# Side-chain changes in a minibinder against ribosomal protein L7/L12

Target, bacterial 50S ribosomal protein L7/L12: MSTVDLIINHITNQTMTYKMLREFTPFSLSEIKYRIEKNEPVMSVNDLKLDELKKIREVINRLNNLGTKVIVKDVTGEITLEVLNNMIASYEGIAEDTEEIDELMFSDED

Starting binder, 79 residues: SKEEFRNLVEEFQFVINVLKSFLERVEEREGADSEAAKFIKEVKENAPEYYEKELQKYKKKFPKKYFNKIQERLSKLAQ

Predicted starting complex, target first:
């Protein structure tokens, strides 16, 4: 399983940043603090799960709005938000096209 | 189940799509002739045939035209 990982590079608005990360992760404040200090991911999602990719994108956008600097990585290295958006858009296109296949499967149901 | 099969087909397409994304970035960063780029390209190009074989396990449960449509989609995506 490969993941898209979110790493905090520089924290800004600490109280709001921690509150938001607590909302989207199962980690305690001490675990989040440890991960930030050690440059370990504060959030990791399966890169084949569209819903999970959308969640980490939302977290990234919220962190950027707080001024907190982040690094996003996958198995190929650091990726931009543009790359993540393109991945999500591609998966959304596949999901739409899979609906066509679903209709074919459904129409053959006797 | 139909849901199980549907999810598998979608997952296969997602895997090919992510391989395309990986290949593009690896080619840009390391060159198309790098060992990493060659490996990813080979895996991506072989994926439709591999997934077709995996889907044959469901041949008795679903109509032939589903498999034809699926193969068409996997091959197009892997291009």
């Amino acid at each position: 399983m490969s993941t898209v990982d979110l790493i905090i590079n520089h924290i800004t608005n600490q109280t709001m940043t921690y509150k938001m990360l607590r909302e989207f992760t199962p980690f305690s404040l001490s675990e989040i603090k440890y991960r930030i200090e050690k440059n370990e991911p504060v959030m990791s999602v399966n890169d084949l799960k569209l819903d999970e990719l959308k969640k980490i994108r939302e977290v990234i956008n919220r962190l950027n709005n707080l001024g907190t600097k982040v690094i996003v990585k996958d198995v190929t290295g650091e990726i931009t938000l543009e790359v993540l958006n393109n991945m999500i858009a591609s998966y959304e296109g596949i999901a739409e096209d899979t609906e066509e296949i679903d209709e074919l499967m459904f129409s053959d149901e006797d | 189940s139909k849901e199980e099969f549907r999810n598998l087909v979608e997952e296969f397409q997602f895997v090919i799509n992510v391989l395309k994304s990986f290949l593009e970035r690896v080619e840009e960063r390391e060159g198309a002739d790098s060992e990493a780029a060659k490996f990813i390209k080979e895996v991506k190009e072989n994926a439709p045939e591999y997934y077709e074989k995996e889907l044959q396990k469901y041949k008795k449960k679903f109509p032939k035209k589903y498999f034809n449509k699926i193969q068409e989609r996997l091959s197009k995506l892997a291009q």

The target site combined nonpolar loop residues (L48, V75) with a helical stretch in which Y91, I94, I101, L104 and M105 lay among the acidic D97, E100 and D102. Binder helix 1 supplied most of the starting interface, assisted by helix 3. All complexes were modelled, and all outcomes were computed from them rather than measured. Each variant was compared with its parent sequence, the best design up to that point.

## 1. Y66V

Y66V was a predicted improvement on the parent sequence. The helix 3 tyrosine had rested against target L104 and M105 and hydrogen-bonded to their backbone. Valine kept only the packing, suggesting that those bonds were dispensable, while binder R73 gained a salt bridge to target E100. The change was carried forward.

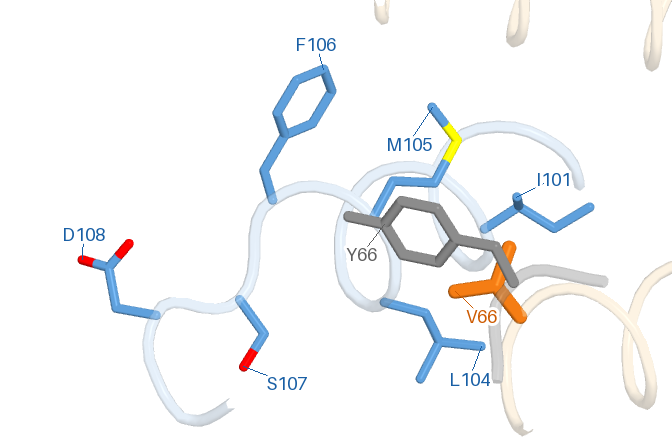
Y66V near target L104 and M105, with the old side chain gray, the new one orange and target residues blue. Throughout, dashed lines are the polar contacts of just the one model drawn; some don't hold up in repeat predictions, and the text doesn't count them.

## 2. V18S

With V18S in place, predicted binding fell sharply. This helix 1 position traded packing against target L48 for a hydrogen bond to Y91. A small hydroxyl group was probably poor compensation for lost nonpolar surface.

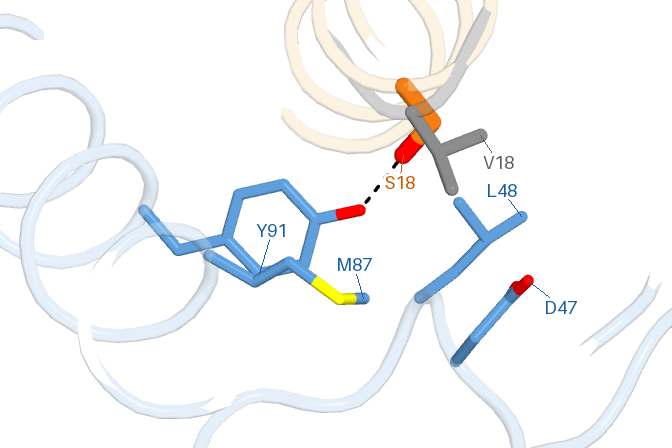
V18S near target L48, M87 and Y91.

## 3. F12N, F14L, V18S

Our calculations indicated that F12N, F14L and V18S strongly disfavored complex formation. In helix 1, L14 retained target Y91 and I94 but lost L48, which S18 only grazed. Position 12 made no persistent contact in either form. Thinner hydrophobic packing was a plausible cause.

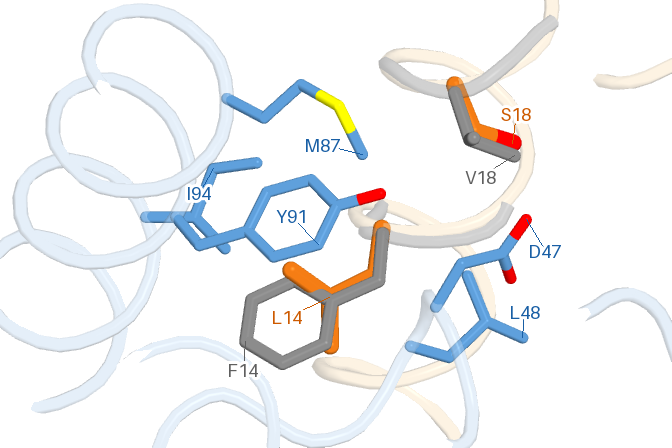
F14L and V18S near target L48, Y91 and I94.

## 4. V26S, K69E, R73K

For V26S, K69E and R73K, the prediction was much weaker binding than the parent's. S26 in helix 1 lost target T76. In helix 3, K73 kept the E100 salt bridge but released D97. E69 still met L104, although its negative charge may have suited this acidic surface poorly.

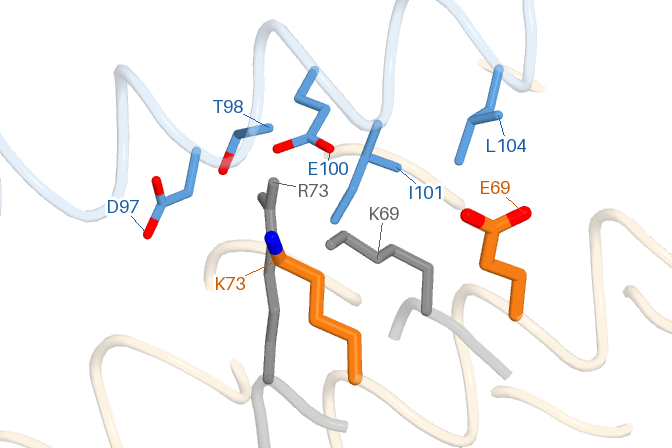
R73K and K69E near target D97, E100 and L104.

## 5. Q13E, F14K, F22L

Q13E, F14K and F22L together were a large predicted regression. The original helix 1 residues had covered target L48, V75, T76, Y91 and I94. The variant could not be placed reliably, leaving its contacts unknown, but lysine at the hydrophobic position 14 was a possible liability.

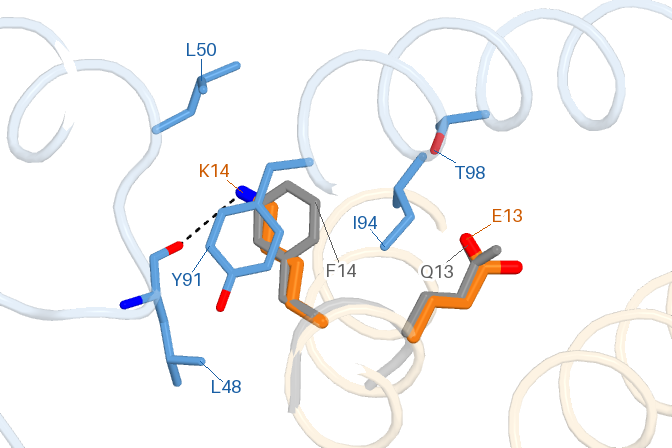
F14K and Q13E near target L48, Y91 and I94.

## 6. R6H, V66I

With R6H and V66I, modelled binding dropped steeply. In helix 1, histidine replaced the salt bridge to target D102 with a hydrogen bond, while I66 kept L104 but lost M105. Either the missing charge pair or the altered packing could have contributed.

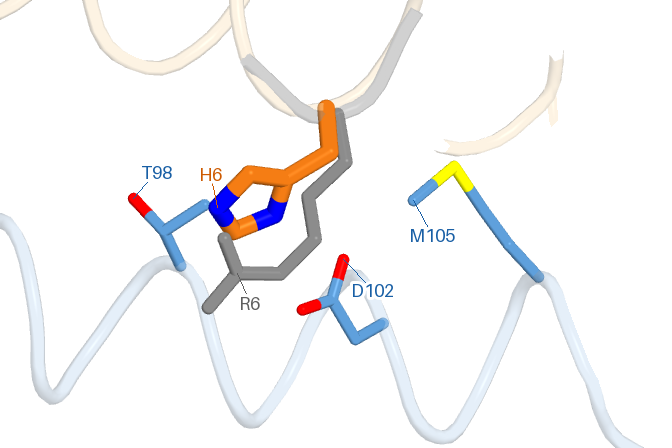
R6H near target T98 and D102.

## 7. V9F, K65Y

The calculations indicated that V9F and K65Y heavily disfavored association. V9 in helix 1 had only brushed target I101, and K65 in helix 3 had lain against L104. The aromatic rings may have been too bulky, but no dependable model of the complex emerged to explain the result.

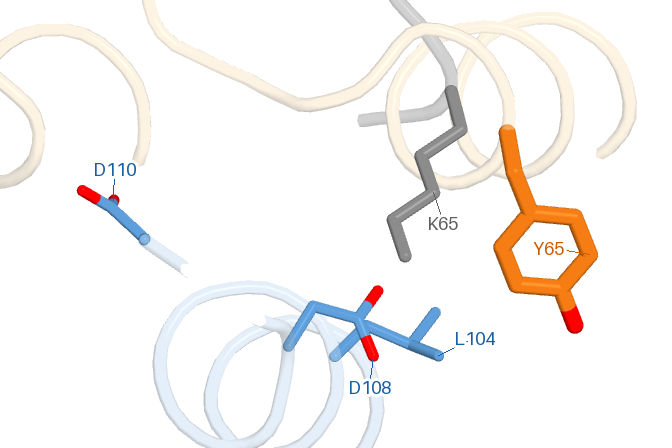
K65Y near target L104, D108 and D110.

## 8. F22I, P63S, R73E

F22I, P63S and R73E were predicted to weaken binding greatly. I22 preserved packing with target V75 and T76, and loop residue 63 lost only a marginal contact with D110. E73 gave up both D97 and the E100 salt bridge, making charge repulsion a likely contributor.

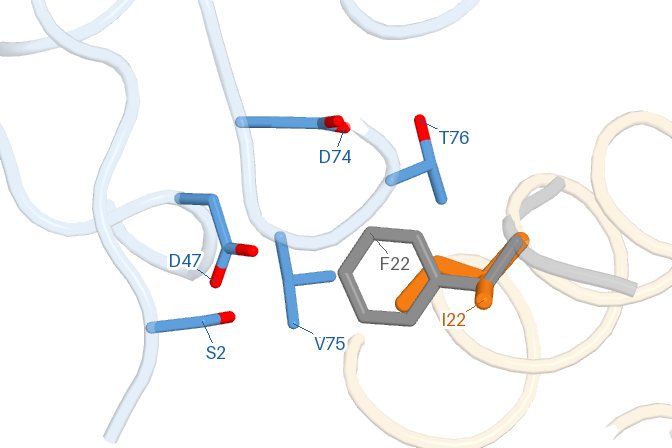
F22I near target V75 and T76.

## 9. E10D, K65A, I70L

The variant with E10D, K65A and I70L was computed to fall far behind its parent. The shorter D10 in helix 1 lost target A95, and A65 scarcely reached L104, whereas L70 in helix 3 still met I101. Reduced reach may have mattered, although no change was tested alone.

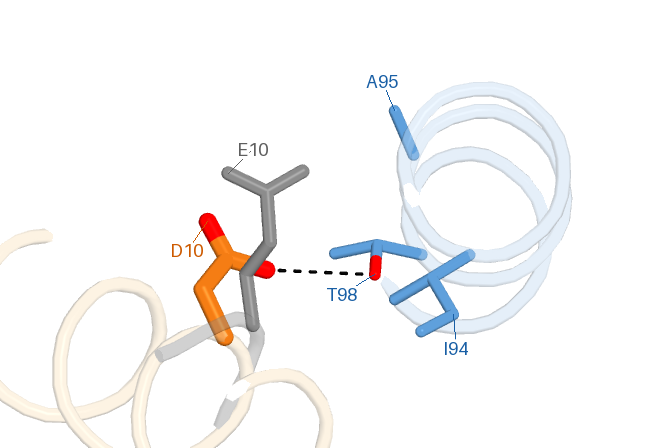
E10D near target A95 and T98.

## 10. K2Y, Q13F, A36R

With K2Y, Q13F and A36R in place, predicted binding rose. In helix 1, Y2 exchanged a hydrogen bond to the target M105 backbone for one to D102 and packed against D102, M105 and F106, while F13 kept the I94 contact. R36 brought helix 2 onto T76 and bonded to its backbone. The gain plausibly came from engaging both ends of the site, and all three changes were retained.

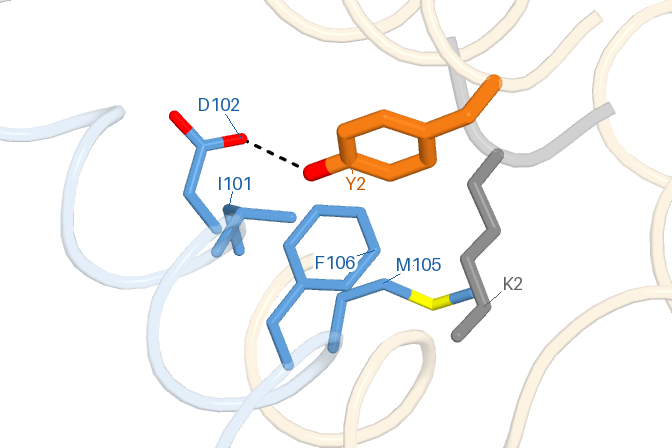
K2Y near target D102, M105 and F106.

## 11. F14L, K69R, I70V

Our calculations indicated that F14L, K69R and I70V disfavored the complex. L14 again lost target L48. R69 kept the E100 salt bridge but lost packing against E100 and I101, while V70 gained a firmer contact with I101. The losses apparently outweighed that gain.

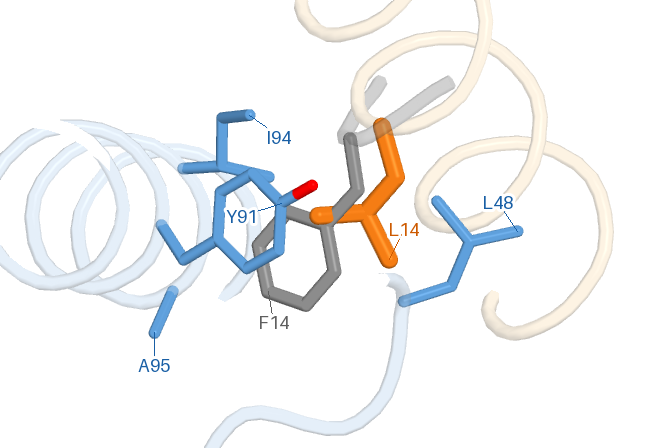
F14L near target L48, Y91 and I94.

## 12. R29S, R36T

For R29S and R36T, the computed result was greatly weakened binding. R29 in helix 1 had hydrogen-bonded to the backbone of target T76 and E78, and R36 to that of T76. Neither replacement held a contact, suggesting that reaching this loop required long hydrogen-bond donors.

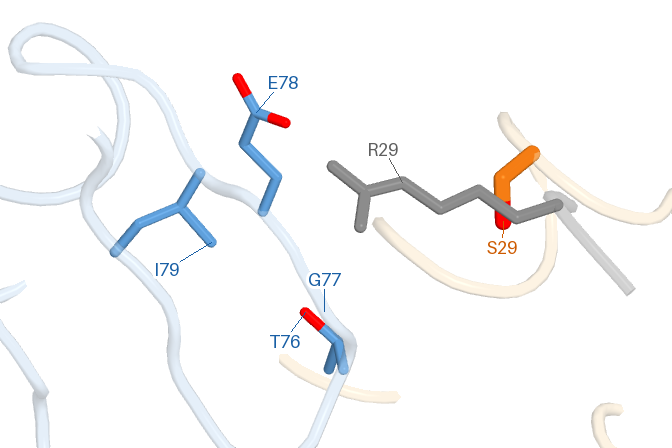
R29S near target T76, G77 and E78.

## 13. N17T, F22Q

N17T and F22Q were a predicted advance on the parent sequence. In helix 1, T17 stayed against target I94 but lost a hydrogen bond to S90. Q22 left M87, kept V75 and T76, and added a hydrogen bond to D74. Binder R36, F39 and I40 also gained contacts with V75, suggesting a closer fit around this partly polar loop. Both changes were kept.

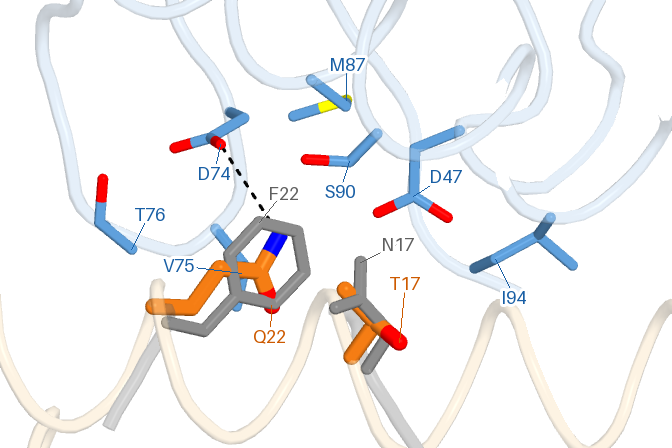
F22Q and N17T near target D74, V75, S90 and I94.

## 14. F14L, E52Q

With F14L and E52Q, predicted binding fell. Position 52 in helix 2 had no lasting target contact before or after, and L14 still met L48, Y91 and I94, so these contacts gave no clear explanation. Leucine may have filled the patch less fully, and nearby binder E11 and V18 lost target L48 and M87, respectively.

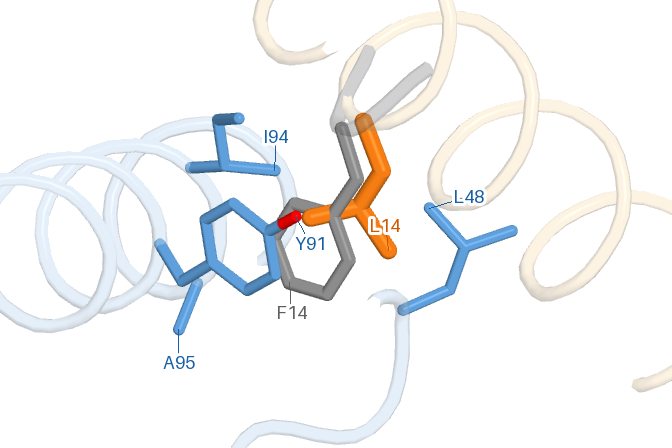
F14L beside target L48, Y91, I94 and A95.

## 15. F13Y, F14V, R73N

In the calculations, F13Y, F14V and R73N made complex formation less favorable. Y13 added contact with target D97, and V14 kept the same partners despite its smaller size. N73 lost the salt bridge that the parent's arginine made with D97. Reduced bulk and lost charge were both plausible causes.

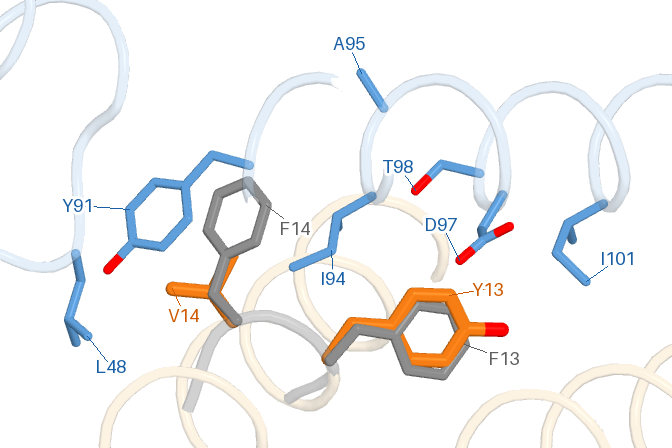
F14V and F13Y near target L48, Y91, I94 and D97.

## 16. K59R, K69R, L77Y

K59R, K69R and L77Y left predicted binding about unchanged. Position 59 in helix 2 stayed off the interface, and R69 kept the salt bridge to target E100 with less packing. Y77 in helix 3 newly met I94 and hydrogen-bonded to D97, but binder K65 lost its salt bridge to D108. These effects may have cancelled, and the parent was retained.

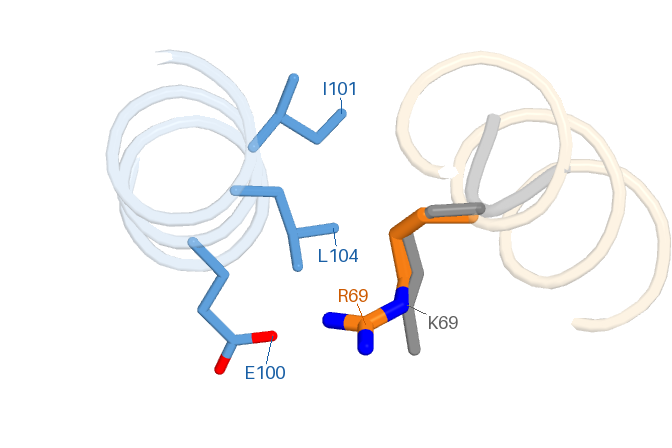
K69R near target E100, I101 and L104.

## Final design and target preferences

The best design was variant 13, which carried K2Y, Q13F, N17T, F22Q, A36R and Y66V and was predicted to bind far better than the start.

Final sequence: SYEEFRNLVEEFFFVITVLKSQLERVEEREGADSERAKFIKEVKENAPEYYEKELQKYKKKFPKKVFNKIQERLSKLAQ

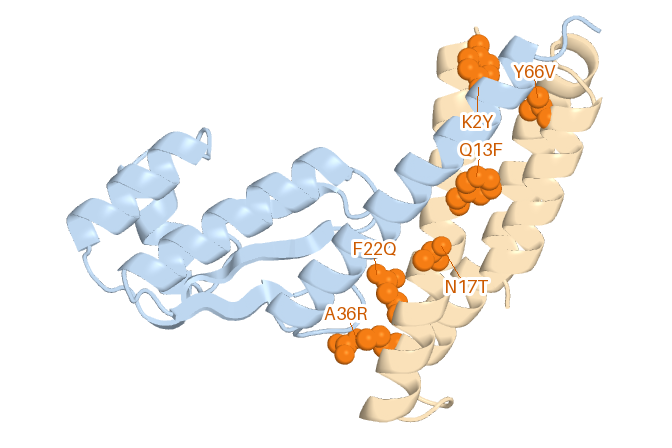
The final complex, with the target pale blue, the binder pale orange and side chains differing from the start shown as orange spheres.

The predictions favored a hydrophobic center on binder helix 1, with a large aromatic F14 and nonpolar V18 facing target L48, M87, Y91 and I94. At the target's D74–E78 loop, they favored long hydrogen-bond donors, supplied by binder Q22, R25, R29 and R36. Along the acidic stretch, the preferred design paired basic R6, K65, K69 and R73 with target D102, D108, E100 and D97, respectively. It also placed an aromatic donor, Y2, at target D102 and a compact V66 against L104 and M105.

The predictions argued against serine at binder position 18, smaller or charged residues at 14, short side chains at 29 and 36, and removing or reversing positive charge opposite the acidic stretch. Only Y66V and V18S were tested alone, so the other preferences remained inferences from combined changes and modelled contacts.